# Mutating a nanobody against a CBM20 domain-containing protein

The target is a CBM20 domain-containing protein from Verrucomicrobiota.

Target sequence: MKKTTTKITKAASSSSRPAAARPARKAPAKKPAARTTSTKINATIDVGFGNTLYIRGEGPGLSWDRGLAMDCTADDQWTITISDAATPIVFKFLLNDTTWCAGNDYTVEPGGSTTVTPIF

Starting nanobody, numbered sequentially along the chain: QVQLVETGGGLVQTGGSLRLSCKASGRTSGILRMGWFRQAPGKERDFVAKIFWGSGSTTYADSVKGRFTISRDNASNMVYLLMNNLKPEDTAVYYCAAQLRLPSGSRYPEPYVYWGQGTQVTVSS

The two are predicted to dock like this:
Amino acid sequence: MKKTTTKITKAASSSSRPAAARPARKAPAKKPAARTTSTKINATIDVGFGNTLYIRGEGPGLSWDRGLAMDCTADDQWTITISDAATPIVFKFLLNDTTWCAGNDYTVEPGGSTTVTPIF
Amino acid sequence: QVQLVETGGGLVQTGGSLRLSCKASGRTSGILRMGWFRQAPGKERDFVAKIFWGSGSTTYADSVKGRFTISRDNASNMVYLLMNNLKPEDTAVYYCAAQLRLPSGSRYPEPYVYWGQGTQVTVSS
């Protein structure tokens, strides 16, 4: 009779499944390592000796309640890099984390770069 | 903590020259920029010149452009002010100042600007 043969043939398809379903699936290519999105925000302004430009906003590590000091690379050049943004970053600048710049909030797309000249 | 000591002040005639020096000591590895300021009797402290520590880029007050030169020596943590063609209105106490770099993302409750004790420059007619 053929029953036995048929069963064996099928068993091969089943499952011991090592890993079945899932398994399966076993190994589609591992998702690539997540790319780190690097977003650069620059300001061109000389705020005077002894003063520091801060940034507040919405984005990884940002908050509207407490600013982050920006890095000064020249008397009138300030920069900060935000890693892992998934949505647009919304931000404004402050002098010494106390005095807001004028105007509306700025935005930058994830992975983008922007340079602005804030007014105080 | 950074300590700043100015030297080189004194009495000089109109048209003369002086060279001020400022030695920075202590936690100097974080200096962002240094500068010279001056205060005449009864007046507020005025900006004179500044130098960005890394690049050596300089900025001067309009009243001293072409007469004064700021320079630095990173290895010795010195900043200098060469003052040429001095005028009576340059008479003041001259202060060295240092601004430290704040780490990105820091909150700043502590002083990061330091001042020297000053050195007197007197320009006579």

All structures and binding changes described here are computational predictions, not experimental observations.

## Step 1: K50G and V113E

Binder Lys50, in CDR2, forms a salt bridge with target Asp46 and rests against target Phe49 and Asp75. Binder Val113, in CDR3, contacts target Gly50.

Summary for K50G with V113E: a large predicted setback. The model finds no reliable bound arrangement. Losing the salt bridge and introducing an acid beside target Gly50 could both be costly, but their effects cannot be separated here. The parent sequence is unchanged.

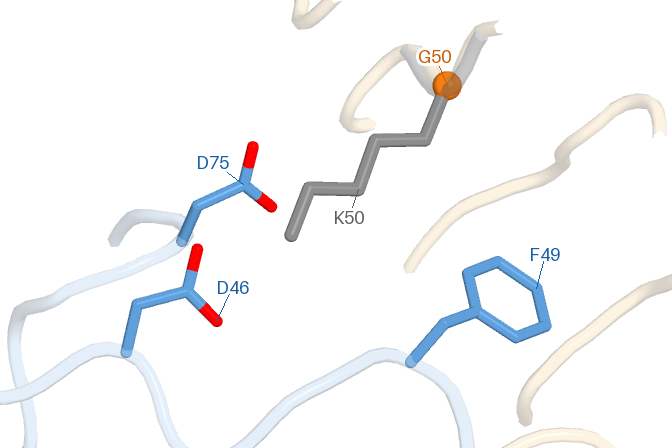
K50G overlaid on the parent pose near target Asp46, Phe49 and Asp75, with the old side chain gray, the new residue orange and target residues blue. These views use one predicted model apiece and draw its polar contacts as dashes; the description keeps to bonds found in a majority of the models.

## Step 2: P109G

Binder Pro109, in CDR3, has no consistent contact with the target.

Once P109G is made, the predicted interaction is roughly preserved. Gly109 grazes target Tyr54 and Asn96, while binder Tyr112 loses its hydrogen bond to target Thr52. Proline's rigidity seems to matter little at this peripheral position. The mutation is not carried forward.

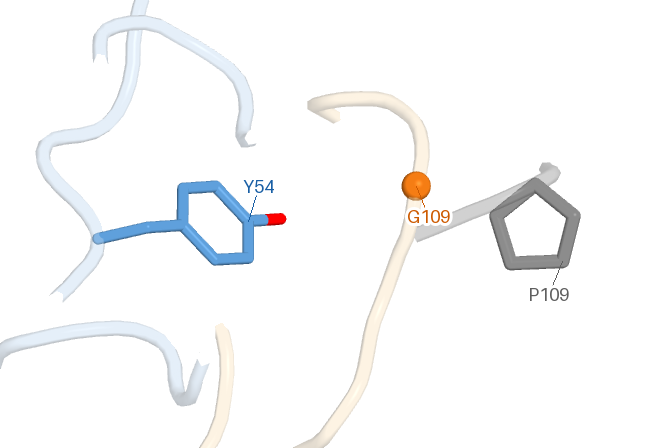
P109G near target Tyr54, with the parent binder overlaid on the new pose.

## Step 3: S104N

Binder Ser104, in CDR3, lightly brushes target Ala69 and Ile80.

Predicted affinity following S104N decreases relative to the parent sequence. Asn104 makes only glancing contact with target Ala69, Met70, Asp71, Thr79 and Ile80. Binder Arg107 stops resting against target Arg66, and binder Tyr112 loses its hydrogen bond to target Thr52. The amide may disturb the loop without gaining a firm partner. Ser104 stays.

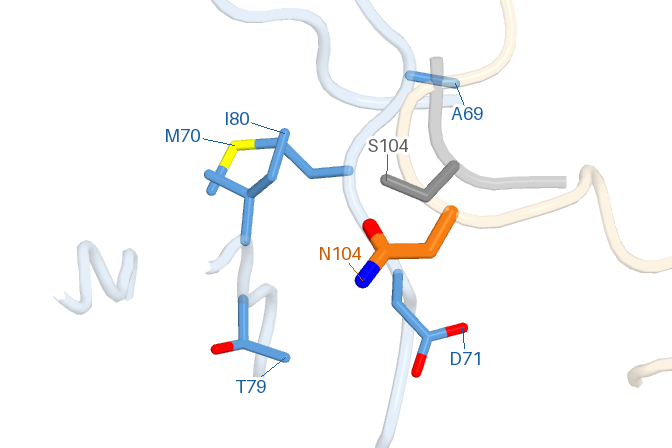
S104N with target Ala69, Met70, Asp71, Thr79 and Ile80.

## Step 4: V113P

Binder Val113, the CDR3 residue lying against target Gly50, now changes alone.

Grafting V113P onto the parent sequence greatly loosens its predicted grip, and no dependable complex emerges. Proline restricts the backbone and removes its amide hydrogen, which may distort this end of CDR3. A preference for a nonpolar side chain on an ordinary backbone would also fit step 1. Val113 is retained.

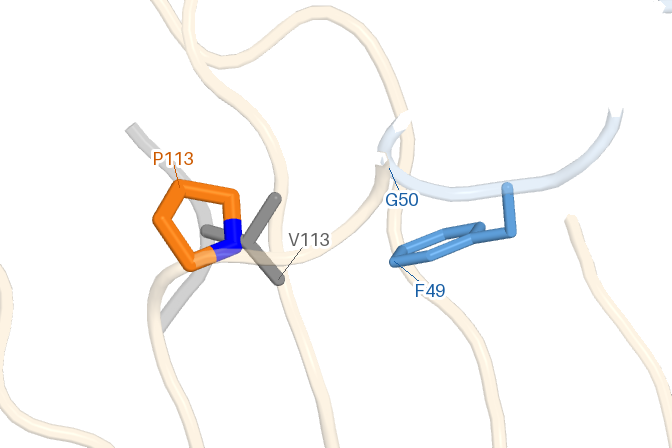
V113P overlaid on the parent pose, beside target Phe49 and Gly50.

## Step 5: F52A

Binder Phe52, in CDR2, lies across target Cys72, Thr73, Ala74 and Asp75.

Summary for F52A: a major setback in computed binding. The model cannot place the variant with confidence. A methyl group probably cannot replace the broad surface that the ring lays over this target strand and the start of the next loop. The parent sequence keeps Phe52.

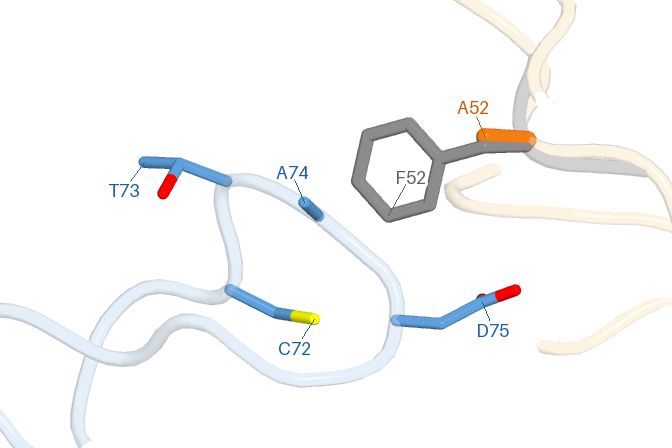
F52A overlaid on the parent pose, with target Cys72 through Asp75.

## Step 6: S104R

Binder Ser104, in faint contact with target Ala69 and Ile80, becomes a long, positively charged arginine.

Once S104R is made, the modelled interaction remains about as strong as in the parent sequence. Arg104 only skims target Ala69. Hydrogen bonds from binder Gly105 to target Ala69 and from binder Tyr112 to target Thr52 disappear. The contacts do not explain why arginine is tolerated better than asparagine, though its flexibility may help. Ser104 stays.

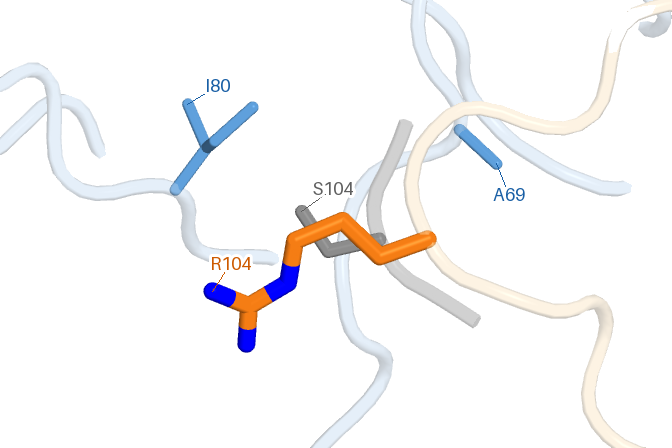
S104R with target Ala69 and Ile80.

## Step 7: G35N

Binder Gly35, in CDR1, just reaches target Phe49.

Computed affinity following G35N falls below that of the parent sequence, and the bound geometry becomes uncertain. Binder Arg33, Phe37, Lys50, Ala97 and Gln99 surround target Phe49 in the parent, so a side chain at position 35 probably takes up room that the ring needs. The mutation is dropped.

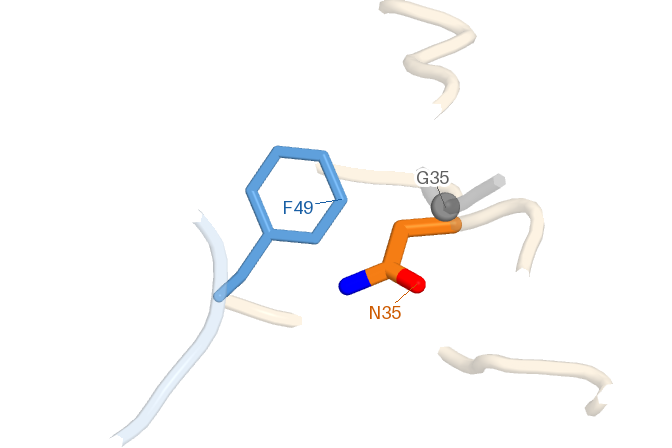
G35N beside target Phe49.

## Step 8: R101N

Binder Arg101, in CDR3, forms a salt bridge with target Asp71 and a hydrogen bond to the backbone of target Cys72.

Grafting R101N onto the parent sequence loosens its modelled grip. No trustworthy pose results. Asparagine is neutral and much shorter, so it cannot keep the salt bridge and probably falls short of the strand's backbone. Arg101 is retained.

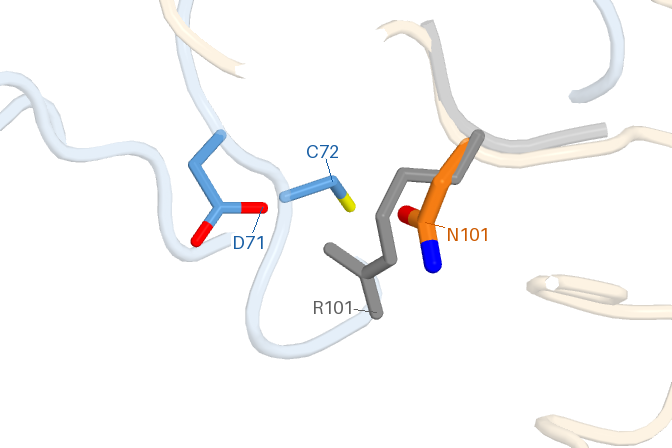
R101N with target Asp71 and Cys72.

## Step 9: R107H

Binder Arg107, in CDR3, rests against target Arg66, with their positive charges close together.

Summary for R107H: a predicted improvement. His107 still lies against target Arg66, and now hydrogen-bonds to it and to the backbone of target Gly67. The mostly neutral ring likely relieves repulsion while offering a flat surface and well-placed polar atoms. This variant becomes the parent sequence.

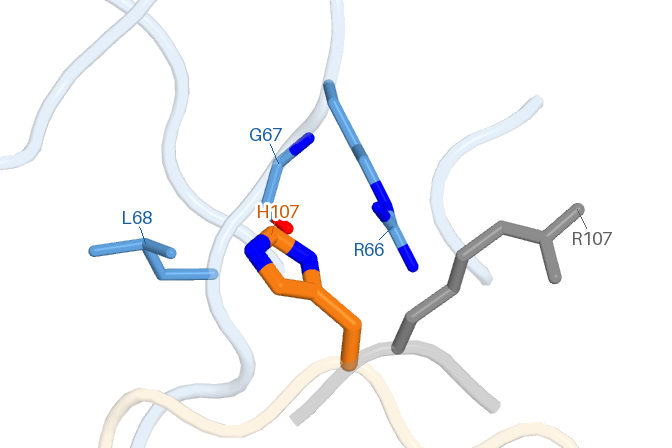
R107H with target Arg66, Gly67 and Leu68.

## Step 10: F52L

Binder Phe52, which covers target Cys72 through Asp75, changes to leucine, another hydrophobic residue.

Once F52L is made, the predicted interaction is severely undermined, with no convincing docked arrangement. Together with F52A, this suggests that hydrophobicity alone is insufficient and that the strand suits a broad, flat ring. Phe52 stays.

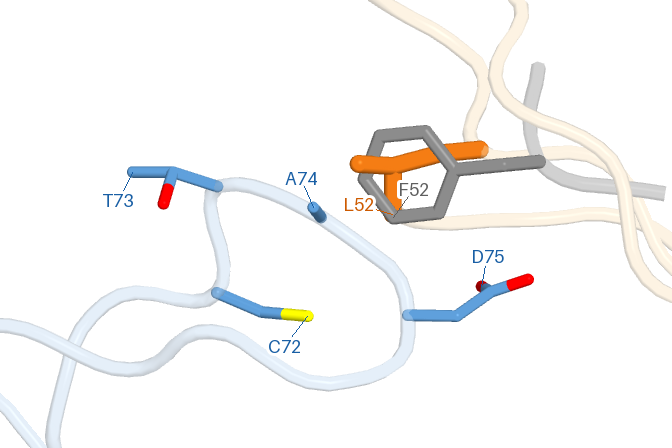
F52L with target Cys72, Thr73, Ala74 and Asp75.

## Step 11: G35D

Binder Gly35, in marginal contact with target Phe49, becomes aspartate.

Expected affinity following G35D drops sharply against the parent sequence. The model settles on no clear binding mode. As with asparagine, crowding is a likely cause, and burying a negative charge beside the nonpolar ring could explain the heavier penalty. Gly35 is retained.

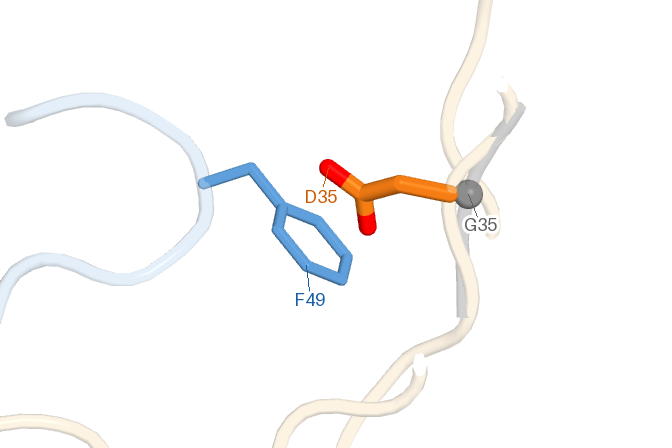
G35D overlaid on the parent pose, beside target Phe49.

## Step 12: A97Y

Binder Ala97, at the base of CDR3, sets its methyl group against target Phe49.

Grafting A97Y onto the parent sequence loosens its computed grip drastically. The variant's placement is too uncertain to assign contacts. Although aromatic rings can stack, tyrosine here probably fills the space that target Phe49 occupies. The mutation is dropped.

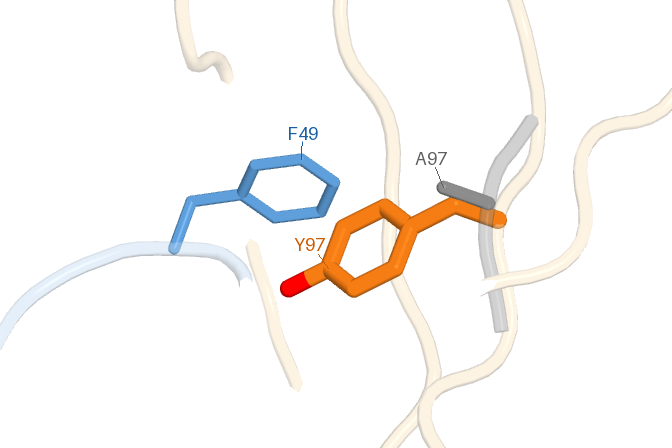
A97Y beside target Phe49.

## Step 13: G105I and H107E

In CDR3, binder Gly105 shares a backbone hydrogen bond with target Ala69. Binder His107 lies against target Arg66 and hydrogen-bonds to it and to the backbone of target Gly67.

Summary for G105I with H107E: a predicted setback. The pose shifts, with Ile105 against target Leu68 and Glu107 against target Arg66, and both positions lose their hydrogen bonds. Binder Lys50 gains a salt bridge to target Asp75, and binder Ser104 a backbone hydrogen bond to target Ala69.

Despite its complementary charge, Glu107 forms no salt bridge. Isoleucine may reshape the loop, or glutamate may lack histidine's fit; neither effect is isolated. The parent sequence is unchanged.

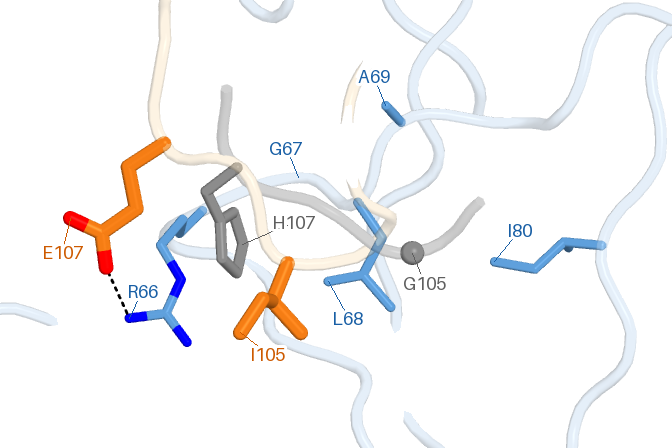
G105I and H107E with target Arg66, Gly67, Leu68, Ala69 and Ile80.

## Step 14: S57T and E110K

Binder Ser57, in CDR2, grazes target Asp75. Binder Glu110, in CDR3, has no regular partner on the target.

Once S57T and E110K are made, the predicted interaction is strengthened. Thr57 holds no persistent contact, and Lys110 only brushes target Asn96. Binder Arg33 regains the starting design's hydrogen bond to the backbone of target Gly48, and binder Val113 reaches target Phe49, while binder His107 loses its hydrogen bond to target Arg66.

The new side chains' contacts do not explain the gain. Altered charge or loop shape may contribute, but neither mutation can be credited alone. Both enter the parent sequence.

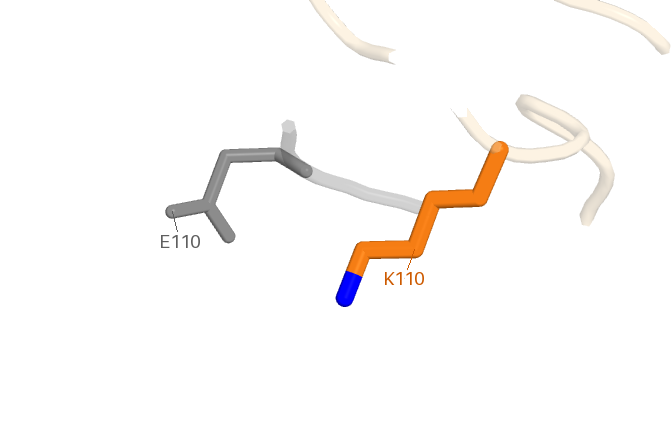
E110K with the parent binder overlaid on the new pose and no target residue near enough to draw.

## Step 15: S55D

Binder Ser55, in CDR2, makes no sustained contact with the target.

Predicted affinity following S55D increases over the parent sequence. Asp55 only skims target Ala74. Binder Arg33 moves its hydrogen bond from the backbone of target Gly48 to that of target Asp75, and binder Val113 loses contact with target Gly50. The benefit may be indirect, through local electrostatics or the shape of CDR2. S55D is carried forward.

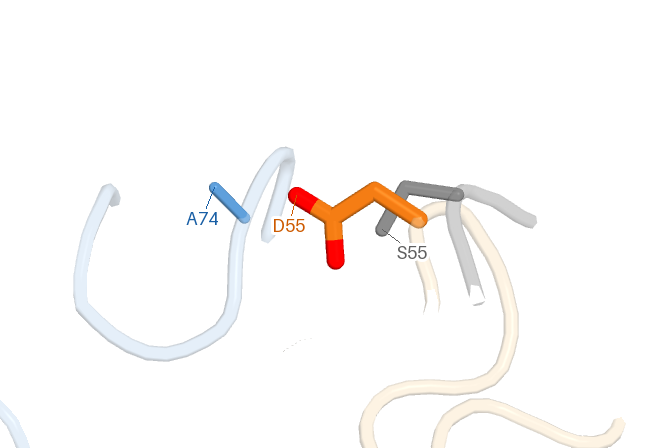
S55D beside target Ala74.

## Final design

The best design carries S55D, S57T, R107H and E110K. It is predicted to bind far better than the starting nanobody, and its interface is modelled with confidence.

Final sequence: QVQLVETGGGLVQTGGSLRLSCKASGRTSGILRMGWFRQAPGKERDFVAKIFWGDGTTTYADSVKGRFTISRDNASNMVYLLMNNLKPEDTAVYYCAAQLRLPSGSHYPKPYVYWGQGTQVTVSS

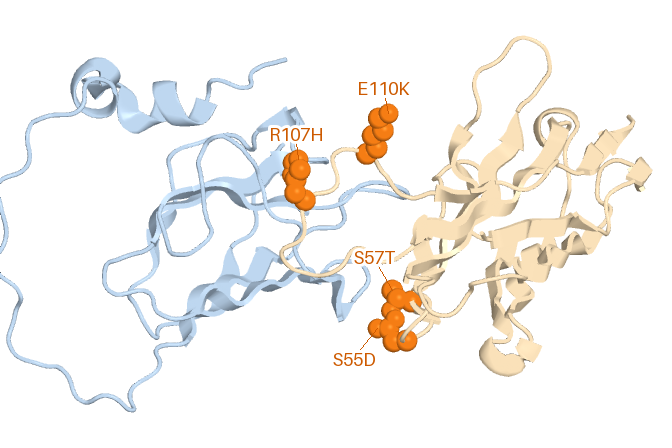
The final complex, with the target pale blue, the binder pale orange and side chains that differ from the start as orange spheres.

## What the target wants from a binder

The predictions favor a pocket for target Phe49, lined by binder Arg33, Phe37, Lys50, Ala97 and Gln99. Binder Gly35 and Ala97 are best kept small, and nearby Val113 is preferred to proline.

Along target Asp71 to Asp75, they favor an aromatic ring at binder position 52 and long, positive side chains facing the acids. In the final model, binder Arg101 pairs with target Asp71, binder Arg33 with target Asp75, and binder Lys50 with target Asp46 and Asp75.

Beside target Arg66, they favor histidine over arginine at binder position 107, where it ultimately hydrogen-bonds to target Asp97 and the backbone of target Gly67. Binder Gly105 and Ser106 hold target Ala69 through backbone hydrogen bonds. At the binder's rim, Asp55 and the Thr57 and Lys110 combination are favored for less certain reasons.

The predictions argue against crowding the pocket or adding an acid inside it, trimming binder Phe52 or Arg101, placing asparagine at binder position 104, and combining G105I with H107E.